The target is an acyl-CoA thioesterase from Streptomyces, or possibly one domain of it. The binder is a nanobody, and its site spans several strands, two loops and part of a helix.

Target sequence: MEHVDTDASGVVHFSRYASWLETAVLENLDRLGAGLGALARANLELAVVELRMHYHAPVRFLDRVRVTARVERVGPARVQVSGEISREDPDDATRCATGSLLLGAVDLRTGAPSLLPENVRTTLKECSVRAQR

Starting nanobody: QVQLVESGGGLVQAGGSLRLSCAASGSTFNIAAMGWYRQAPGKQRELVAAILKPSSTEYADSVKGRFTISRDNAKNTVYLQMNSLKPGDTAVYYCNLVVLNGFTDEDYWGQGTQVTVSS

The predicted pose of the binder on its target:
Amino acid sequence: MEHVDTDASGVVHFSRYASWLETAVLENLDRLGAGLGALARANLELAVVELRMHYHAPVRFLDRVRVTARVERVGPARVQVSGEISREDPDDATRCATGSLLLGAVDLRTGAPSLLPENVRTTLKECSVRAQR
Amino acid sequence: QVQLVESGGGLVQAGGSLRLSCAASGSTFNIAAMGWYRQAPGKQRELVAAILKPSSTEYADSVKGRFTISRDNAKNTVYLQMNSLKPGDTAVYYCNLVVLNGFTDEDYWGQGTQVTVSS
């Protein structure tokens, strides 16, 4: 974690939490063949439609964190992802932030909304089942 | 609860035309997309055509130039004009409605209407 990601009190800027959740989601999707590479080959990308975050406790510069994310729901055009950022400390696993990302498929060339291709939608649903284990 | 009522299916000879319609009724909802899927025996369901908010359309490659999707927002009704029909278009056609519900989207499905294209 870079020092520039914290405010004067050493608390991590809230926008970094959203970036951590997005990264965790995309890494899981890419591993299952439904990530950015698979969508880009179909001339699509996932755009963030909506982000909701709840901040429960601060994360400080020297804190180690665990970021978990899972696909909650796969709709016809949108993917709902939930995530949690917690302190990675065996004696204090405080839940620092929780959040949800709503991702929508868009055409890479025009930016227009698109439906999820059926093979991608199927793969994402399979990812949701495995991630819940 | 949303209800979808499809109509307009039936038997038609190759080269003919049909017009499907689907009316959505129920609670007030924010519609993100309306469209049609089809499923032939032994095959997976596939997208035929969709209209997405605000006005973009998608078509399966196999129907481009022959099928036209349109909607009547005042009636929450979507139409599929199917021209130059081929035996390969034979399938059960399902109306699909995509509704935004706060943070999520959901789809609702009609019961299906049979389209049979004879050679």

On the target, the strands carry Glu50, Arg73, Arg78 and Asp107, the loops include Gly75 to Ala77 and Ala112 to Leu115, and the helix supplies Arg121. Numbering runs sequentially along each chain, with no antibody scheme. Edited residues are always the nanobody's, and the residues they touch are the target's.

All structures and binding outcomes here come from computation, not measurement. Each variant is compared with the parent sequence, the best design up to that point.

What happens on changing lysine 53 to aspartate, glutamate 58 to lysine and glutamate 106 to aspartate? Glu58 hydrogen-bonds to Ser114 and the Leu115 backbone, while Lys53 grazes Pro113 and Glu106 grazes Arg73 and Pro76. The variant ranks worse and has no reliable pose. Losing Glu58's bonds may matter, but the edits cannot be separated.

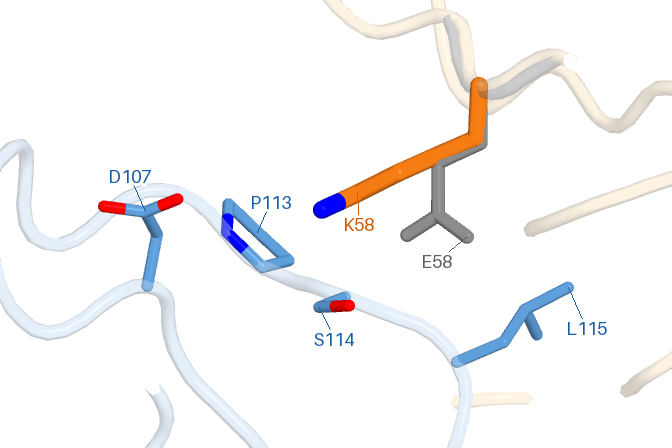
Glutamate 58 to lysine near target Ser114 and Leu115, overlaid on the parent's pose, with the old side chain gray, the new one orange and the target blue. These views use one predicted model apiece and draw its polar contacts as dashes; the description keeps to bonds found in a majority of the models.

How does phenylalanine 103 to glutamate fare? This CDR3 ring rests against Glu50, Arg52, Gln80, Ser100 and Leu102. The edit is predicted to strengthen binding and joins the parent sequence. Local contacts do not explain why, since the new glutamate sits near the like-charged Glu50. Elsewhere, the nanobody's Arg45 gains a salt bridge to Glu118 and its Leu47 leaves Leu115.

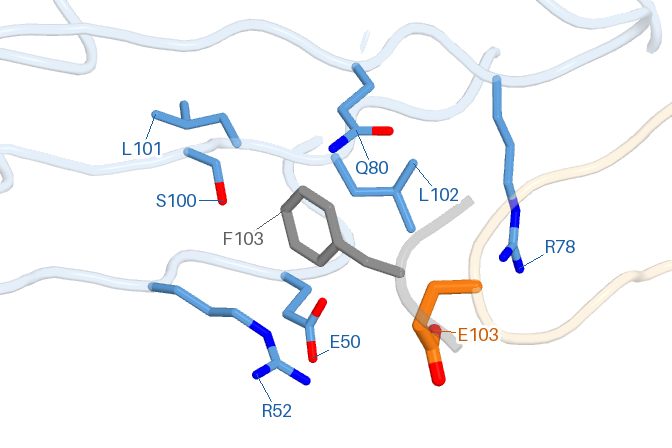
Phenylalanine 103 to glutamate beside target Glu50, Arg52 and Gln80.

What about glutamate 58 to arginine, valine 98 to aspartate, threonine 104 to histidine and aspartate 107 to glutamate? Glu58 bonds to the Ser114 loop, Val98 touches Pro76, Thr104 touches Arg73, and the nanobody's Asp107 meets Pro76 and pairs with Arg121. The set is computed to be strongly unfavorable, with no dependable pose. Putting a charge in Val98's nonpolar spot is one possible cause.

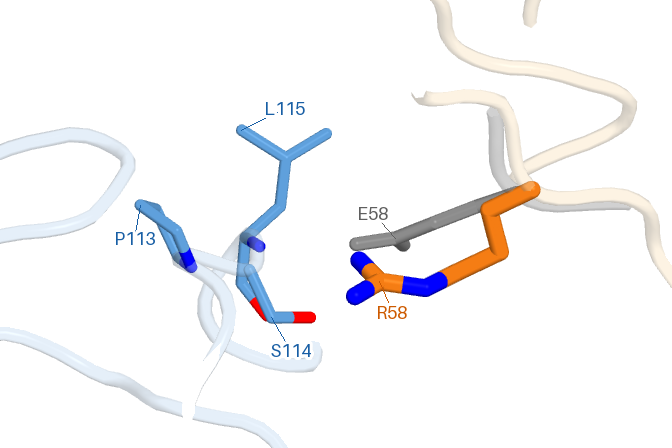
Glutamate 58 to arginine, overlaid on the parent's pose, near target Pro113 to Leu115.

Where do alanine 32 to leucine, glycine 102 to arginine, glutamate 103 to tryptophan and aspartate 107 to glutamate lead? The first two residues have no steady contact, Glu103 lies near Glu50, and position 107 pairs with Arg121. This variant ranks better and becomes the parent sequence.

Leu32 now covers Pro113 to Leu115, Arg102's backbone bonds to Arg78, Trp103 lies against Glu50, and Glu107 keeps the salt bridge. The nanobody's Ala33 and Val98 also reach Leu115 and its Leu100 reaches Pro113, while its Tyr37 leaves Glu118 and Glu58 leaves Ser114. Broader nonpolar packing and relief of charge repulsion plausibly help, though no single edit can take the credit.

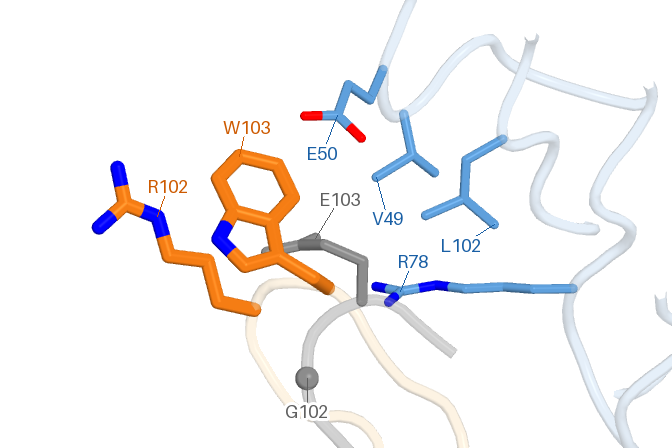
Glutamate 103 to tryptophan and glycine 102 to arginine, with target Glu50 and Arg78.

What comes of leucine 32 to isoleucine, asparagine 101 to threonine, threonine 104 to asparagine and aspartate 105 to methionine? Leu32 covers the Pro113 loop, and Asn101 and Thr104 bond to Arg78 through their backbones. Asp105 forms a salt bridge with Arg73 and hydrogen-bonds to the backbone of Ala77 and Arg78. Together the edits are predicted to weaken binding greatly, and the pose becomes uncertain. Methionine cannot reproduce aspartate's polar network, making it a likely contributor.

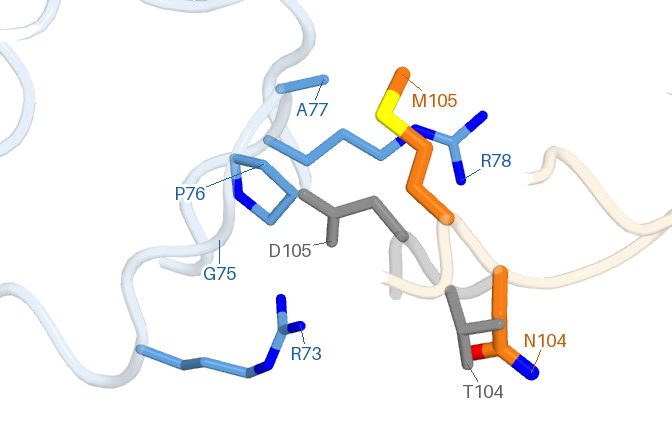
Aspartate 105 to methionine and threonine 104 to asparagine, overlaid on the parent's pose, by target Arg73 and Arg78.

How do alanine 33 to tryptophan, tryptophan 103 to histidine and aspartate 105 to tryptophan play out? Ala33 touches Leu115, Trp103 touches Glu50, and Asp105 holds the Arg73 to Arg78 stretch. The variant ranks far worse, without a trustworthy pose. Two large rings replace small interface residues, so crowding may compound the lost charge.

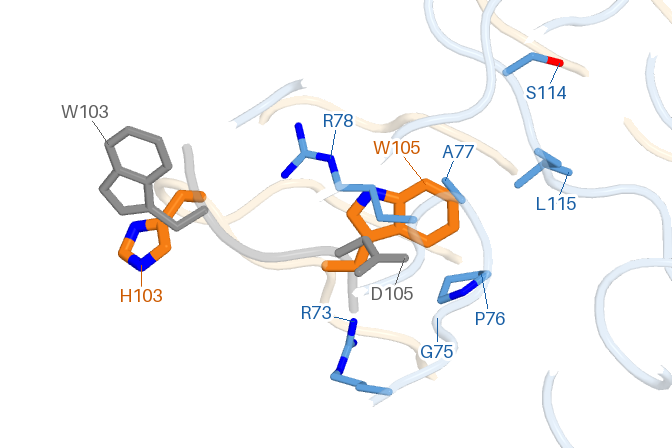
Aspartate 105 to tryptophan and tryptophan 103 to histidine, overlaid on the parent's pose, with target Arg73, Arg78 and Leu115.

What does tryptophan 103 to phenylalanine do alone? The tryptophan lies against Glu50. Predicted binding is essentially unchanged, and the parent sequence stays. Phenylalanine makes the same contact, suggesting that the larger ring adds little, although the nanobody's Asp105 loses some packing against Ala77.

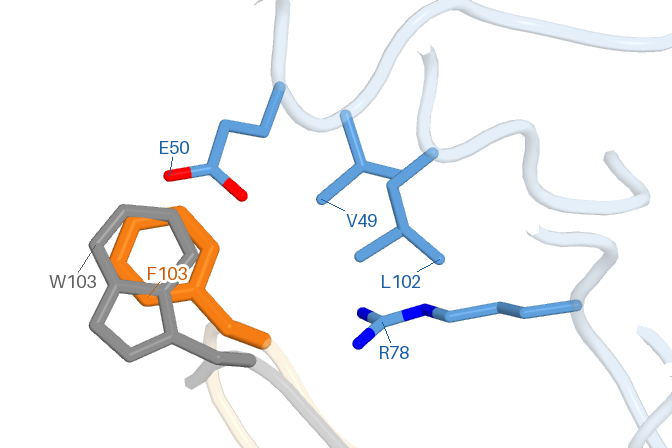
Tryptophan 103 to phenylalanine beside target Glu50 and Leu102.

And if that edit comes with alanine 33 to phenylalanine, leucine 52 to isoleucine and aspartate 105 to serine? Ala33 and Leu52 both touch Leu115, Leu52 also touches Ser114, and Asp105 pairs with Arg73. The combination is computed to be highly unfavorable, and no clear pose emerges. Since Phe103 is tolerated alone, suspicion falls on the others, including a serine that cannot form the salt bridge.

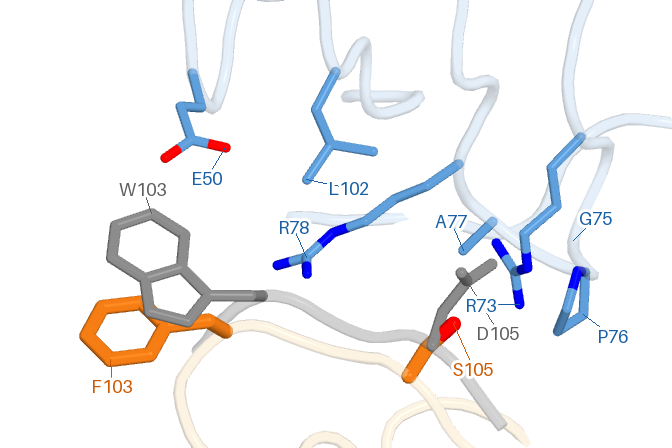
Aspartate 105 to serine and tryptophan 103 to phenylalanine, overlaid on the parent's pose, with target Glu50, Arg73 and Arg78.

What is the effect of glutamate 107 to methionine? The glutamate leans on Pro76 and pairs with Arg121. This edit is predicted to weaken binding. Methionine keeps the Pro76 contact but loses the salt bridge, so the charge appears to matter. Asp105 again loses its packing against the target's Ala77.

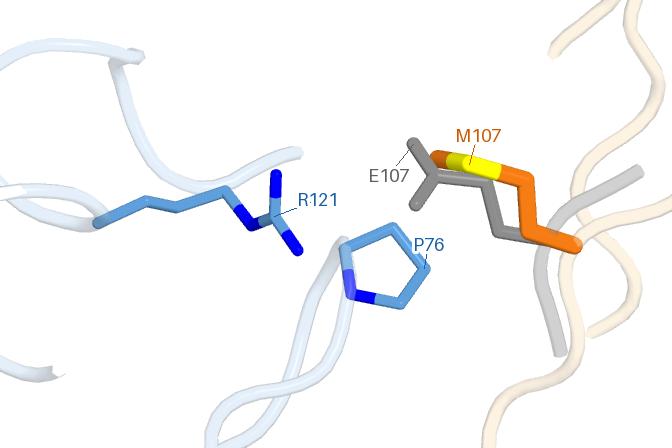
Glutamate 107 to methionine with target Pro76 and Arg121.

How about threonine 104 to glycine? Thr104 bonds to Arg78 through its backbone. The variant ranks about level and is not kept. Glycine preserves that bond, which needs no side chain. The neighboring Arg102, Trp103 and Asp105 lose contacts with the target's Arg78, Glu50 and Ala77 respectively, at no evident net cost.

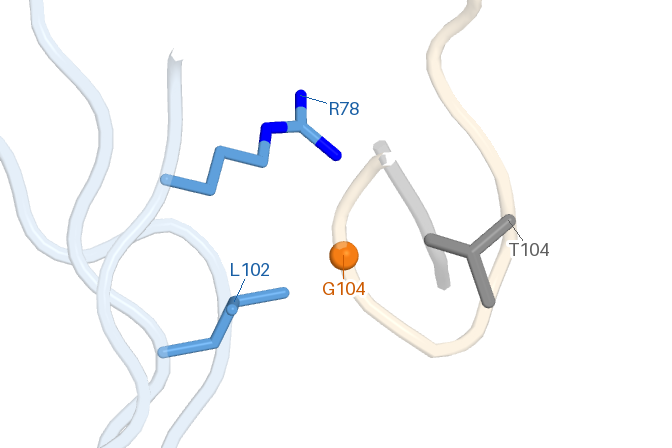
Threonine 104 to glycine near target Arg78 and Leu102.

What follows from threonine 28 to isoleucine? This CDR1 residue has no steady contact. The ranking holds about even, and the edit is left behind. Isoleucine does not engage the target either, which probably explains the indifference.

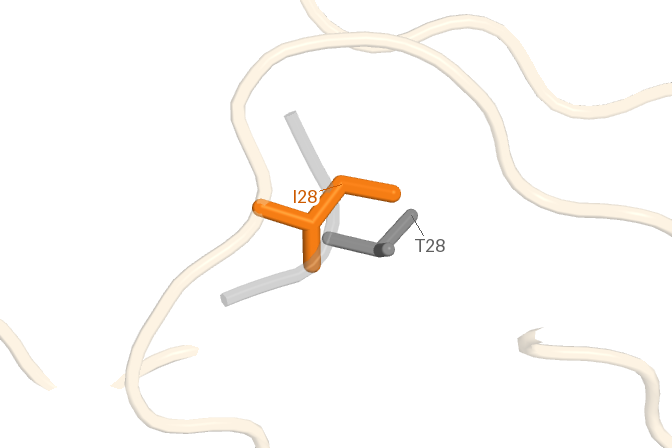
Threonine 28 to isoleucine, with no target residue close enough to draw.

What does aspartate 105 to tryptophan do by itself? The aspartate sits against Gly75 to Arg78, bonding to the backbone and pairing with Arg73. The edit is predicted to weaken binding sharply, leaving no reliable pose. Here position 105 is isolated, and the likely lesson is that this spot suits a compact carboxylate able to accept backbone hydrogen bonds and offset an arginine.

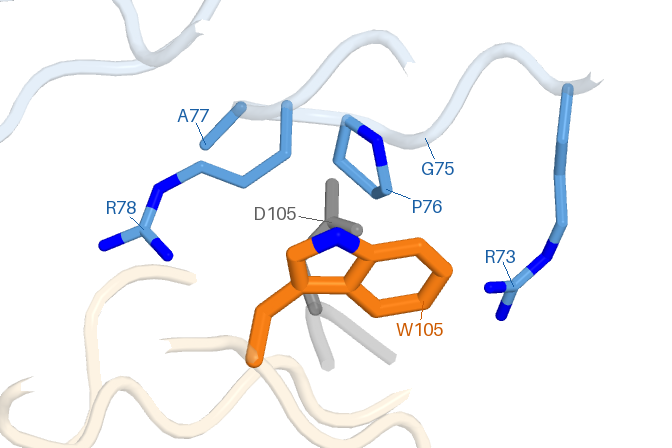
Aspartate 105 to tryptophan among target Arg73, Pro76 and Arg78.

Where does leucine 52 to arginine land? This CDR2 leucine rests on Ser114 and Leu115. The variant ranks worse. Arginine keeps only the Leu115 contact and finds no partner for its charge, so it seems a poorer fit for this uncharged patch.

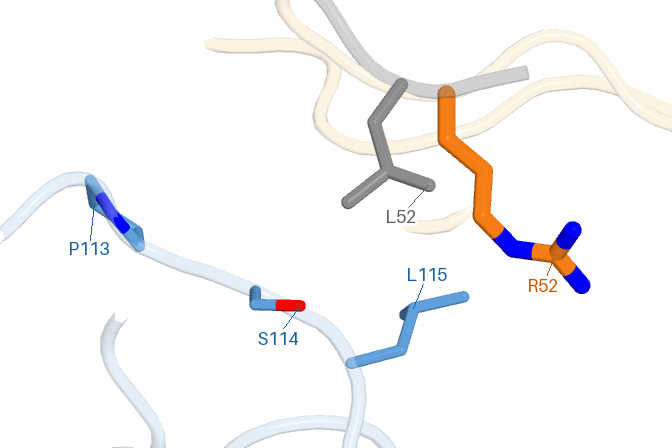
Leucine 52 to arginine beside target Ser114 and Leu115.

What happens with leucine 32 to tryptophan, leucine 52 to phenylalanine and aspartate 105 to valine? Both leucines lie on the Ser114 loop, and Asp105 pairs with Arg73. The variant ranks much worse and lacks a convincing pose. Losing the aspartate could be enough, so this says little about the two rings.

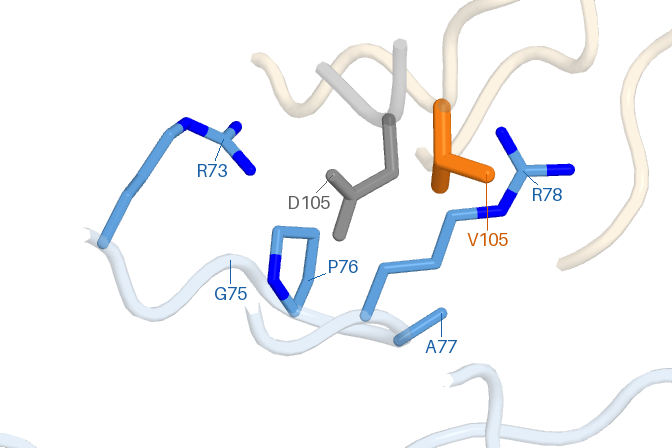
Aspartate 105 to valine, overlaid on the parent's pose, near target Arg73 to Arg78.

How does glutamate 107 to proline turn out? Glu107 contacts Pro76 and Arg121. The edit is computed to be very unfavorable. Proline holds neither contact, where methionine keeps one, and its rigid backbone may also distort CDR3.

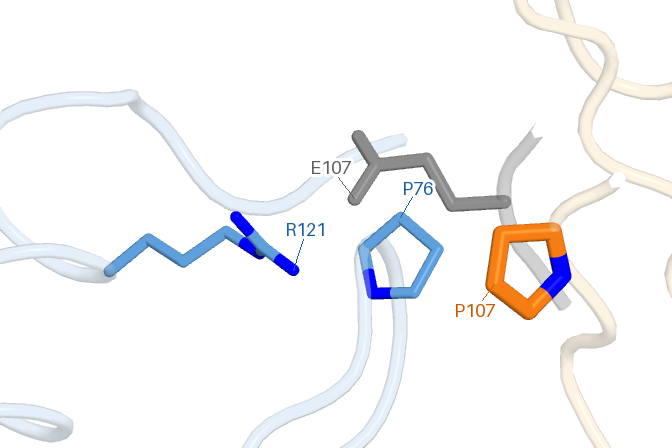
Glutamate 107 to proline with target Pro76 and Arg121.

What do proline 54 to aspartate, serine 56 to arginine and threonine 104 to glycine do together? Neither CDR2 residue has a steady contact, and Thr104's backbone bonds to Arg78. The variant is predicted to strengthen binding, and all three edits are kept.

Arg56 forms a salt bridge with the target's Asp107 and hydrogen-bonds to Ser114 and the Pro113 backbone. Asp54 brushes Ala112, and Gly104 retains the Arg78 bond. The nanobody's Leu52, Arg102 and Trp103 let go of Leu115, Arg78 and Glu50 respectively. Because Gly104 is neutral alone, the CDR2 pair probably drives the gain, with Arg56 the likelier source, though it is never tested separately.

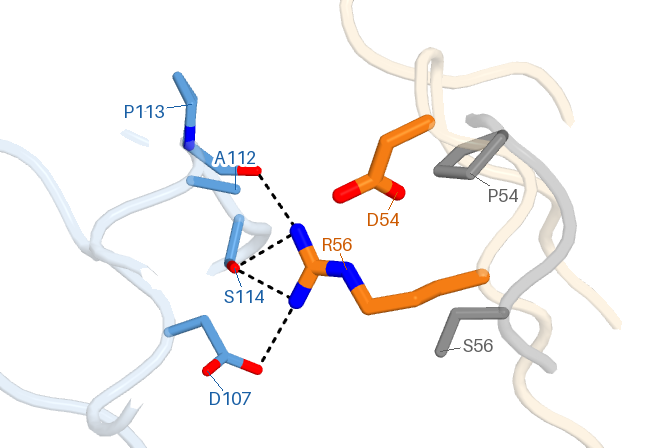
Serine 56 to arginine and proline 54 to aspartate, with target Asp107, Ala112, Pro113 and Ser114.

That variant is the best overall. It ranks far better than the start, and its predicted interface is moderately confident.

Final nanobody: QVQLVESGGGLVQAGGSLRLSCAASGSTFNILAMGWYRQAPGKQRELVAAILKDSRTEYADSVKGRFTISRDNAKNTVYLQMNSLKPGDTAVYYCNLVVLNRWGDEEYWGQGTQVTVSS

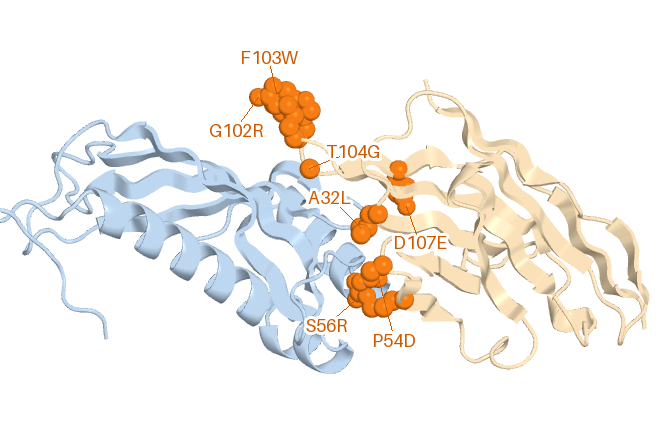
The final complex, with the target pale blue, the nanobody pale orange and side chains that differ from the start as orange spheres.

For this target, the predictions favor two acidic anchors in CDR3: aspartate at 105 for Arg73 and the Ala77 and Arg78 backbone, and an acid at 107 for Arg121. They also favor modest nonpolar side chains at 32, 33, 52, 98 and 100, covering Pro76 and Pro113 to Leu115, and an arginine at 56 reaching the target's Asp107, though most of that evidence comes from combined edits. Positions 28, 103 and 104 look more forgiving. They argue against arginine at 52, removing the charge at 107, and above all replacing Asp105, since every variant that does so ranks far worse.